Student: What is the target, and where does the binder sit?

Tutor: It is a CZB domain-containing protein from Rhodobacterales, possibly just one domain of it. The binder, a nanobody, is modelled against a mostly helical site with adjoining loops. All structures and binding effects here are inferred by computation, not observed in experiments.

Student: The target sequence is: MDKVDLDRQIKDAVGAHGCWKLQLKEAVATGKLPWSAEQISQDDQCTFGKWLVKLRQDPEIGDSPYFRAVAQAHSRFHQAAGHIATCVEKNRRDAAAELLSSGDFQKIADRLGKAIIDWRKSLH

The starting nanobody is: QLQLVESGGGLVQAGGSLRLSCTASGSTVGMGWFRQGPGKEREFVAVIFMESGEAYYVDSVKGRFTISRDNAKNTLYLQMNSLKSEDTAVYYCAAYTPQPPFEFYWGKGTRVTVSS

Predicted complex (target, then binder):
């Protein structure tokens, strides 16, 4: 795996998943989402998730505890985002706003960011 | 595949202004700007959402940067005023589409250098 491509893929993923909090904030404000809550909850429908599925097939990468921590944190991120999105779809915007603002989503996002940073360090 | 073409980067003196442009080849649900300074992670700068027309900014650029879009030209703009040396970075246009798979596309970046 090329280090330059790996570093770019990771930076792209951090940027994309960092923007999800704002996307969910937009959805709470408008009551609308560009994708279904079911799609959002699936960790293999985004570009990063599809990439992780491919990387998992390489035992040198997939057996790494750092990689597995990223995959787990990424799955939890999508489950949390999907839950908030479900609330928006069901017209429960107060509940969605509370979930988004409670700090629990931010903790899940921070764990993903930390897991990605630790994984990148492990490849040096 | 969505393509993003950036322009407008360059060398500018502190206190000056630049306007970045990004033309998208297709439909988007949101577009924004990220930046990456030397030795730093890529960080969020601004985003504009197509549904609401609302814009969001990182605190360090509020009041100085304005994101906007010309729908007829399918072009995103970032007006950067009162530039500071800490604004020096490669600026990346970013966008995502309304259809699965969830696509988050990046431009190749345009370099902005703010001299003191």
């Amino acid at each position: 795996m090329d280090k330059v491509d790996l570093d770019r893929q990771i930076k792209d993923a951090v940027g994309a998943h960092g923007c999800w909090k704002l996307q969910l904030k937009e959805a709470v404000a408008t009551g609308k989402l560009p994708w279904s809550a079911e799609q959002i909850s699936q960790d293999d429908q985004c570009t990063f998730g599809k990439w992780l599925v491919k990387l998992r097939q390489d035992p040198e990468i997939g057996d790494s505890p750092y990689f597995r921590a990223v995959a787990q944190a990424h799955s939890r991120f999508h489950q949390a985002a999907g839950h908030i999105a479900t609330c928006v779809e069901k017209n429960r915007r107060d509940a969605a706003a509370e979930l988004l603002s409670s700090g629990d989503f931010q903790k899940i996002a921070d764990r993903l960011g930390k897991a990605i940073i630790d994984w990148r360090k492990s490849l040096h | 595949q969505l393509q993003l073409v950036e322009s407008g980067g360059g060398l500018v003196q502190a206190g000056g202004s630049l306007r970045l442009s990004c033309t998208a080849s297709g439909s988007t649900v949101g577009m924004g700007w990220f930046r990456q300074g030397p030795g730093k992670e890529r960080e969020f700068v601004a985003v504009i959402f197509m549904e609401s027309g609302e814009a969001y900014y990182v605190d360090s650029v509020k009041g100085r940067f304005t994101i906007s879009r010309d729908n007829a030209k399918n072009t995103l703009y970032l007006q950067m005023n009162s530039l500071k040396s800490e604004d020096t970075a490669v600026y990346y246009c970013a966008a995502y589409t309304p259809q699965p798979p969830f696509e988050f596309y990046w431009g190749k970046g345009t370099r902005v250098t703010v001299s003191s």

Numbering runs sequentially along each chain, with no antibody scheme. The binder's Tyr96 rests against the target's Trp35. What does Tyr96Asp do?

Tutor: Predicted affinity falls sharply. The mutant cannot be placed reliably on the target, so I can only infer that the starting design depends on that ring.

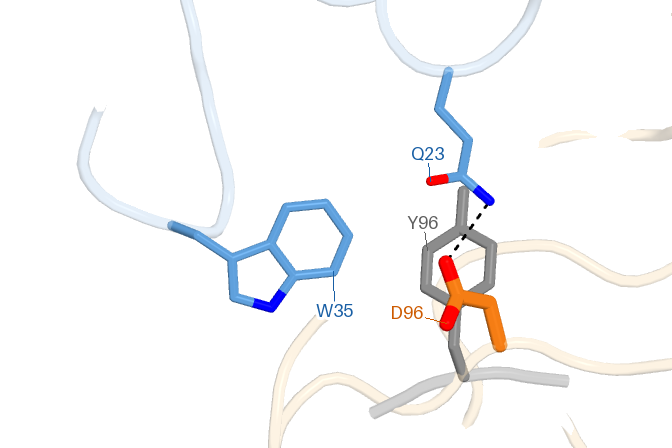
Tyr96Asp is shown near target Gln23 and Trp35, with the old side chain gray, the new one orange and target residues blue. Throughout, dashed lines are the polar contacts of just the one model drawn; the text follows the consensus of the predictions, so the two can differ.

Student: The binder's Phe49 lies against target Leu22, Gln23 and Glu26, while its Gln99 grazes target Trp35. What about Phe49Asp/Gln99Asp?

Tutor: The calculation strongly disfavors it and finds no dependable binding mode. Aspartate at 49 may lose nonpolar packing and repel target Glu26, but either substitution could be responsible.

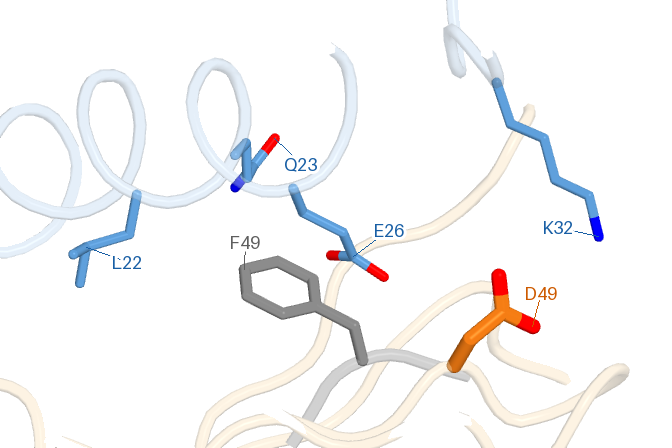
Phe49Asp is shown with target Leu22, Gln23, Glu26 and Lys32.

Student: And Gly30Ser/Glu103Asp? Gly30 has no consistent partner, and Glu103 hydrogen-bonds to target Thr47.

Tutor: Predicted affinity rises, and this becomes the parent sequence, on which further mutants are built. Ser30 hydrogen-bonds to target Gln23, and the shorter Asp103 still reaches Thr47. Among other shifts, binder Tyr96 gains contact with target Trp20, while binder Glu41 loses its salt bridge to target Arg120. The added hydrogen bond may help, though neither substitution is tested alone.

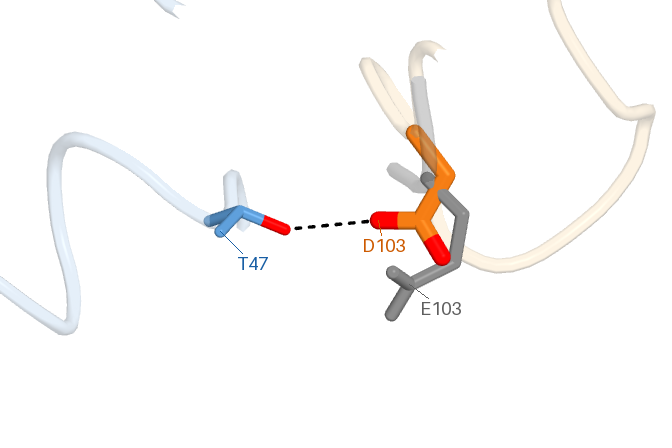
Glu103Asp is shown beside target Thr47.

Student: In this parent sequence, Tyr96 touches target Ala16, Cys19, Trp20, Gln23 and Trp35, and hydrogen-bonds to the Ala16 backbone. How does Tyr96Asp fare here?

Tutor: It is strongly favored by the calculation and is carried forward. Asp96 hydrogen-bonds to Gln23 and stays against Trp35. Binder Arg42 gains a salt bridge to target Asp12, and binder Phe34 and Phe44 pick up target Gly15 and Cys19, respectively. A smaller residue may let the nanobody settle differently. The same substitution is disfavored in the starting design, so its effect depends on position 30, 103 or both.

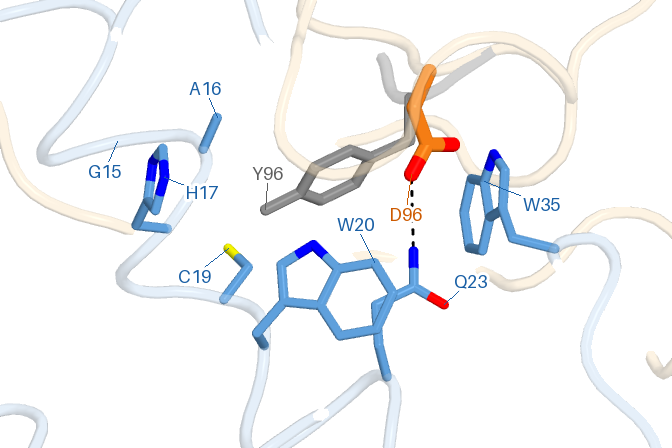
Tyr96Asp is shown among target Gly15, Ala16, His17, Cys19, Trp20, Gln23 and Trp35.

Student: Binder Gln99 now hydrogen-bonds to target Gln39. What happens with Gln99Gly?

Tutor: Predicted affinity increases greatly, and Gly99 joins the parent sequence. Its backbone hydrogen-bonds to target Trp35, while binder Pro98 loses its own backbone bond there and binder Pro100 leaves target Gln45. Glycine probably allows this proline-rich loop a shape that suits the site better.

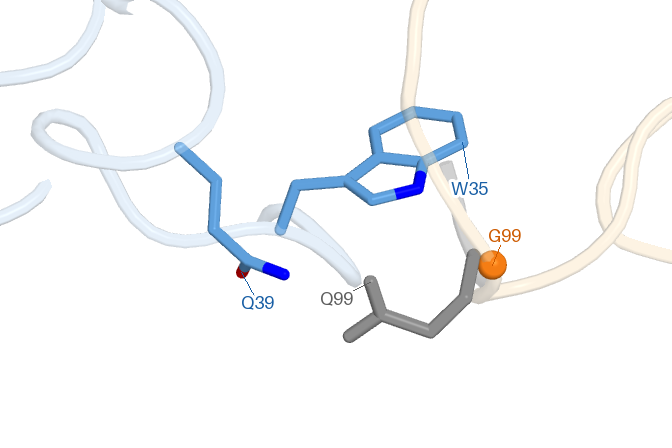
Gln99Gly is shown with target Trp35 and Gln39.

Student: Binder Tyr56 leans on target Leu22 and Lys25. Does Tyr56Phe change anything?

Tutor: Predicted affinity is essentially unchanged, so Tyr56 stays. Phenylalanine meets the same residues, suggesting that the hydroxyl adds little.

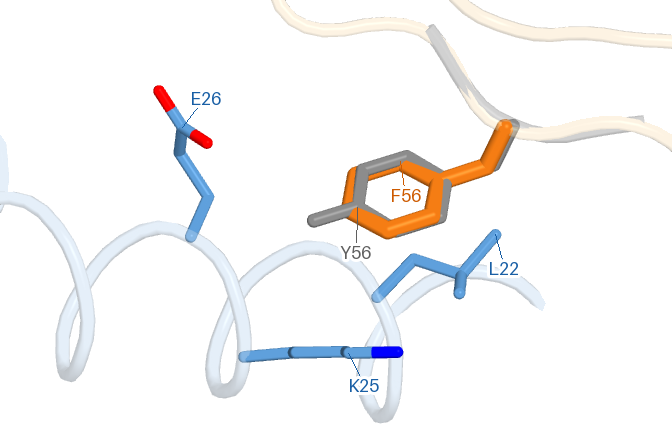
Tyr56Phe is shown near target Leu22, Lys25 and Glu26.

Student: What of Phe49Tyr/Phe104Ile? Phe49 still covers target Leu22, Gln23 and Glu26, and Phe104 covers target Gly15, Ala16 and Cys19.

Tutor: There is a large fall in predicted affinity, and the modelled complex is uncertain. The hydroxyl may fit poorly at 49, or isoleucine may cover those small helix residues less well than a flat ring does.

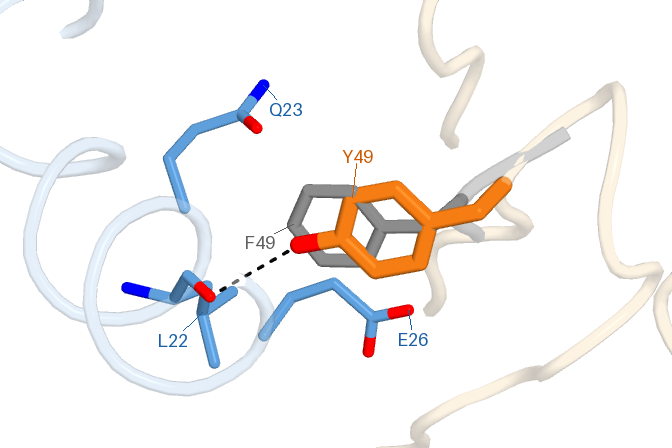
Phe49Tyr is shown against target Leu22, Gln23 and Glu26.

Student: Binder Pro98 only brushes target Trp35, while binder Phe102 now sits among target His17, Trp20, Ile40, Cys46, Phe77, His78 and Ala81. How does Pro98Ile/Phe102Asp do?

Tutor: It is heavily disfavored by the calculation, with no trustworthy placement. Putting a carboxylate in that largely aromatic and nonpolar pocket is probably costly, although Ile98 may contribute.

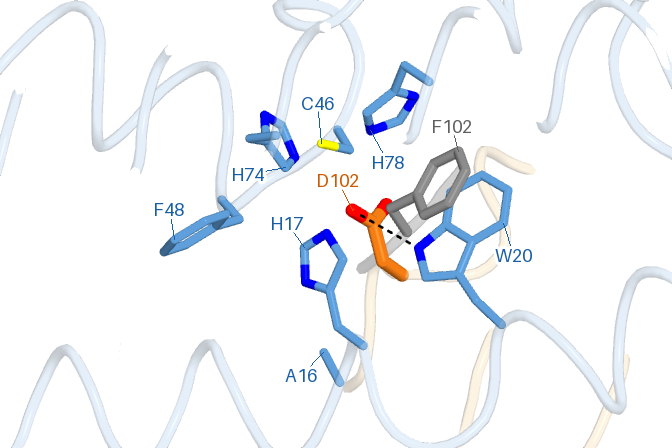
Phe102Asp is shown with target Ala16, His17, Trp20, Cys46, Phe48, His74 and His78.

Student: And Pro101Val? The proline contacts target Trp20, Trp35, Gln39 and Ile40.

Tutor: Predicted affinity decreases steeply, and no clear arrangement emerges. Valine is nonpolar and similar in size, so proline's ring shape or its restraint on the backbone may be what matters.

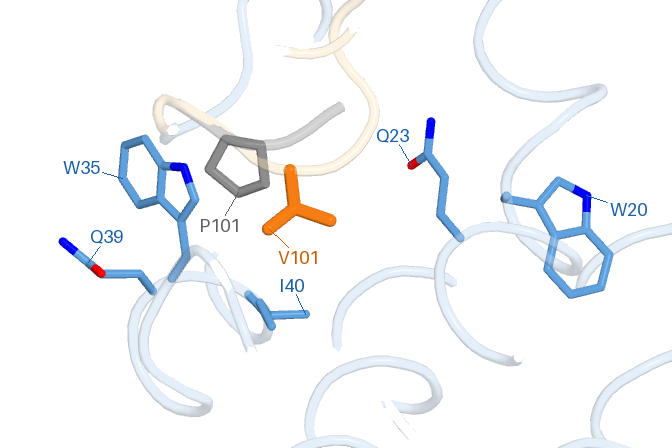
Pro101Val is shown among target Trp20, Gln23, Trp35, Gln39 and Ile40.

Student: Phe49Arg/Phe104Tyr alters the rings lying by target Leu22 and Ala16, respectively. What is the result?

Tutor: The calculation disfavors it by a wide margin and leaves the binder's position unresolved. Arginine might seem suited to target Glu26, but both substitutions add polarity where phenylalanine provides packing, and either could be the problem.

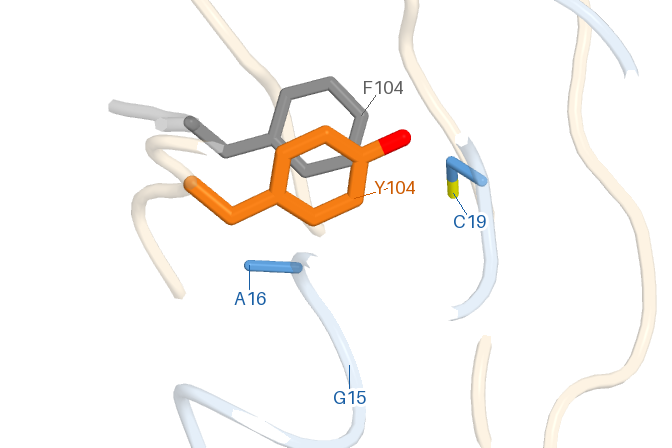
Phe104Tyr is shown beside target Gly15, Ala16 and Cys19.

Student: Returning to binder Pro101, against target Trp20 and Trp35, what about Pro101Leu?

Tutor: Predicted affinity falls a long way, with no convincing complex. A longer nonpolar side chain is no replacement either, which supports the idea that the loop needs proline's geometry.

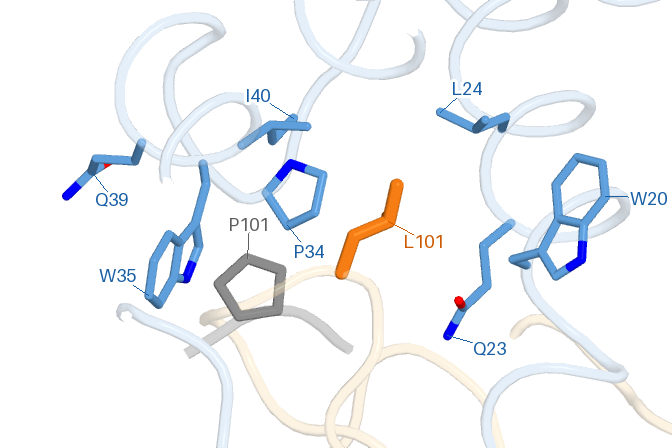
Pro101Leu is shown with target Trp20, Gln23, Leu24, Pro34, Trp35, Gln39 and Ile40.

Student: Phe102Tyr adds a hydroxyl to the ring in the pocket around target His17 and His78. How does it compare?

Tutor: Predicted affinity decreases greatly. Tyr102 is modelled outside the pocket, against target Trp35, Gln39 and Gln45, with a hydrogen bond to Gln39. Binder Val29 and Pro101 lose their packing with Trp35, as does binder Arg42 with target Lys11. The pocket seemingly lacks room or a partner for the hydroxyl.

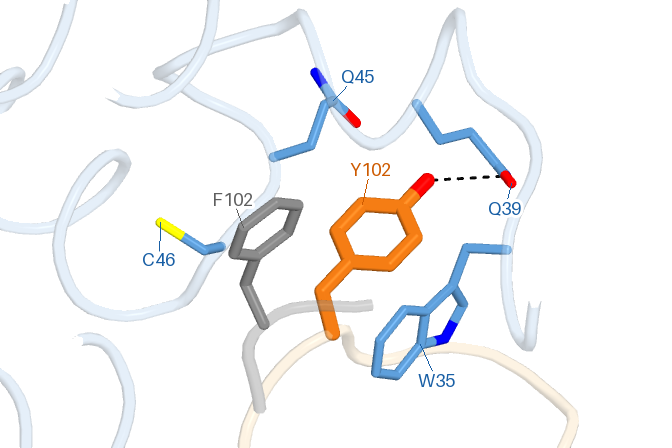
Phe102Tyr is shown near target Trp35, Gln39, Gln45 and Cys46, with the old binder laid onto the new pose.

Student: What does Tyr56Gln do, where the ring meets target Leu22 and Lys25?

Tutor: Predicted affinity falls. Gln56 keeps Leu22 but loses Lys25. Since phenylalanine is tolerated, an aromatic face probably helps span both side chains.

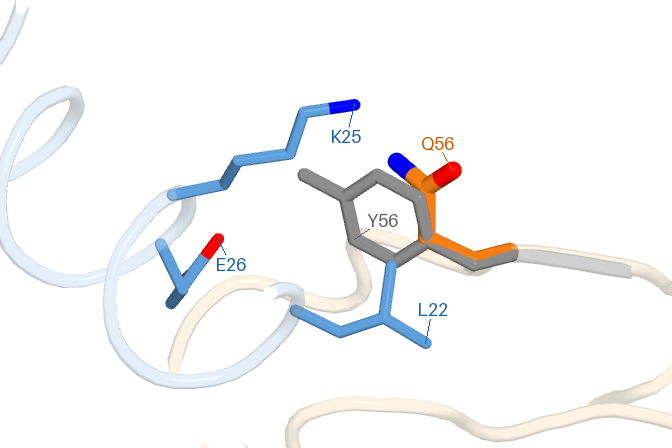
Tyr56Gln is shown with target Leu22, Lys25 and Glu26.

Student: And Phe49Arg/Phe102Ile, replacing the ring on target Leu22 and the one in the pocket?

Tutor: That pair is strongly disfavored by the calculation, and its contacts cannot be read with confidence. Isoleucine may fill the pocket poorly, but Arg49 also appears in another disfavored mutant, so the blame cannot be assigned.

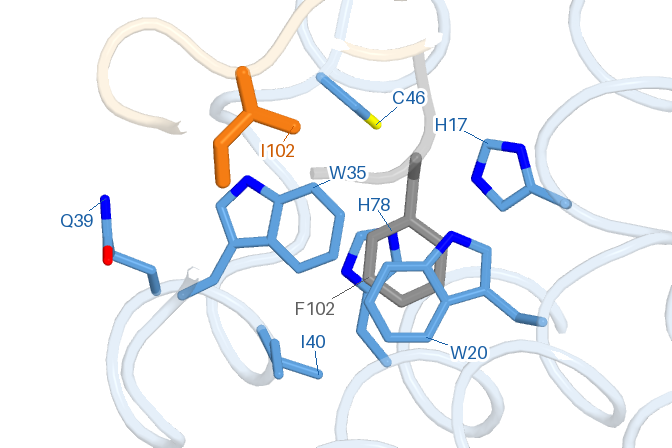
Phe102Ile, laid onto the earlier design's pose, is shown with target His17, Trp20, Trp35, Gln39, Ile40, Cys46 and His78.

Student: What about Phe102Val alone, at that same pocket?

Tutor: Predicted affinity falls sharply, and the binder has no well-defined placement. This substitution isolates position 102 and suggests that a small nonpolar side chain cannot fill the space the ring occupies.

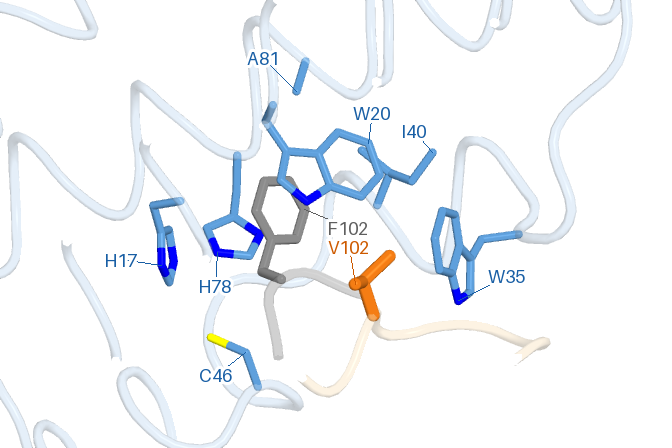
Phe102Val, laid onto the earlier design's pose, is shown with target His17, Trp20, Trp35, Ile40, Cys46, His78 and Ala81.

Student: Binder Pro98 makes glancing contact with target Trp35. How does Pro98Lys fare?

Tutor: Predicted affinity holds about level, and the parent sequence keeps proline. Lys98 rests against target Pro34. Position 98 appears more tolerant than 101, which hints that Asp102 is the main liability in Pro98Ile/Phe102Asp.

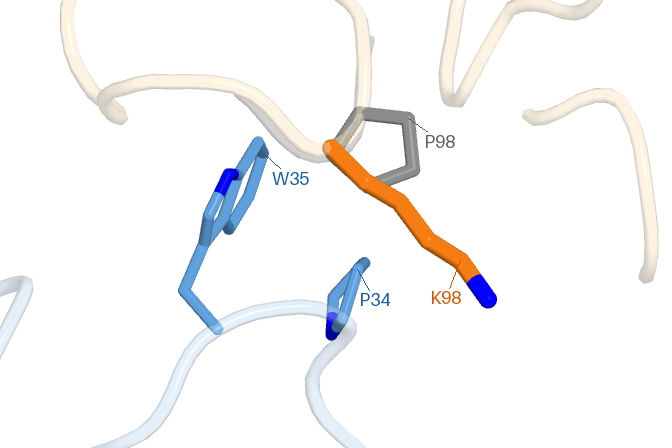
Pro98Lys is shown beside target Pro34 and Trp35.

Student: And Thr28Val/Phe49Asn? Thr28 has no lasting target contact, while Phe49 lies across target Leu22, Gln23 and Glu26.

Tutor: A large decrease in predicted affinity follows, without a reliable model of the complex. Losing the ring is the likelier cause, although position 49 is never changed alone.

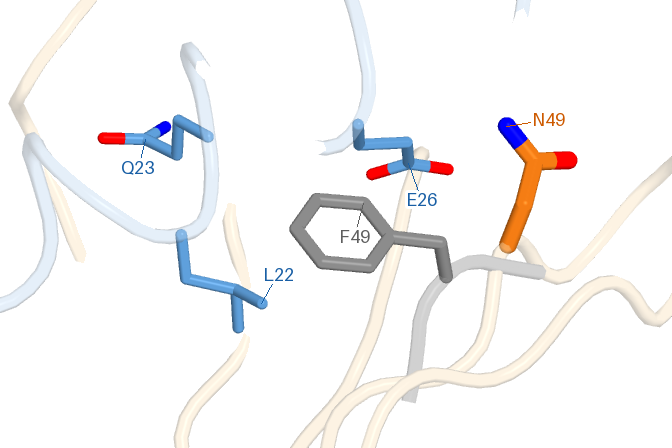
Phe49Asn is shown with target Leu22, Gln23 and Glu26.

Student: Which design comes out best overall?

Tutor: The one carrying Gly30Ser/Tyr96Asp/Gln99Gly/Glu103Asp. Its predicted affinity is far above that of the start, and its interface is modelled with confidence.

Its sequence is: QLQLVESGGGLVQAGGSLRLSCTASGSTVSMGWFRQGPGKEREFVAVIFMESGEAYYVDSVKGRFTISRDNAKNTLYLQMNSLKSEDTAVYYCAADTPGPPFDFYWGKGTRVTVSS

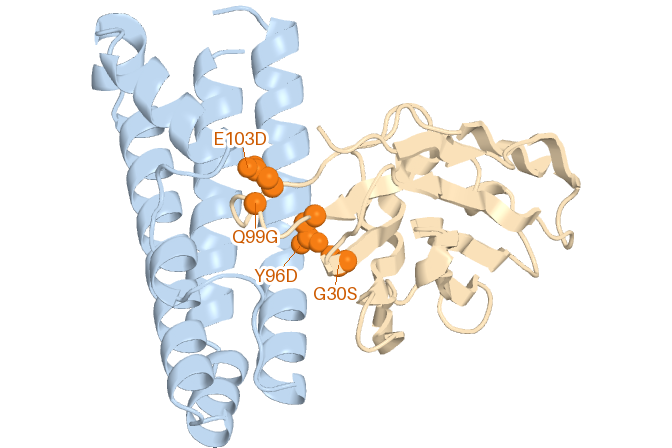
The whole final complex is shown with the target pale blue, the binder pale orange and side chains that differ from the start as orange spheres.

Student: So what does this target want from a binder?

Tutor: The predictions favor binder Phe102 in the pocket lined by target His17, Trp20, Ile40 and His78, with binder Pro101 against target Trp20 and Trp35. They favor an aromatic ring at binder position 56 over target Leu22 and Lys25. On evidence from paired substitutions only, they also favor keeping binder Phe49 and Phe104 on the helical surface.

Around that core, they favor small residues in the binder: Gly99 for a backbone hydrogen bond to target Trp35, and Asp96 for one to target Gln23, provided the Ser30/Asp103 pair is already present. They argue against replacing Pro101 with valine or leucine, shrinking Phe102 or adding a hydroxyl to it, and trading the rings at 49 and 56 for polar side chains.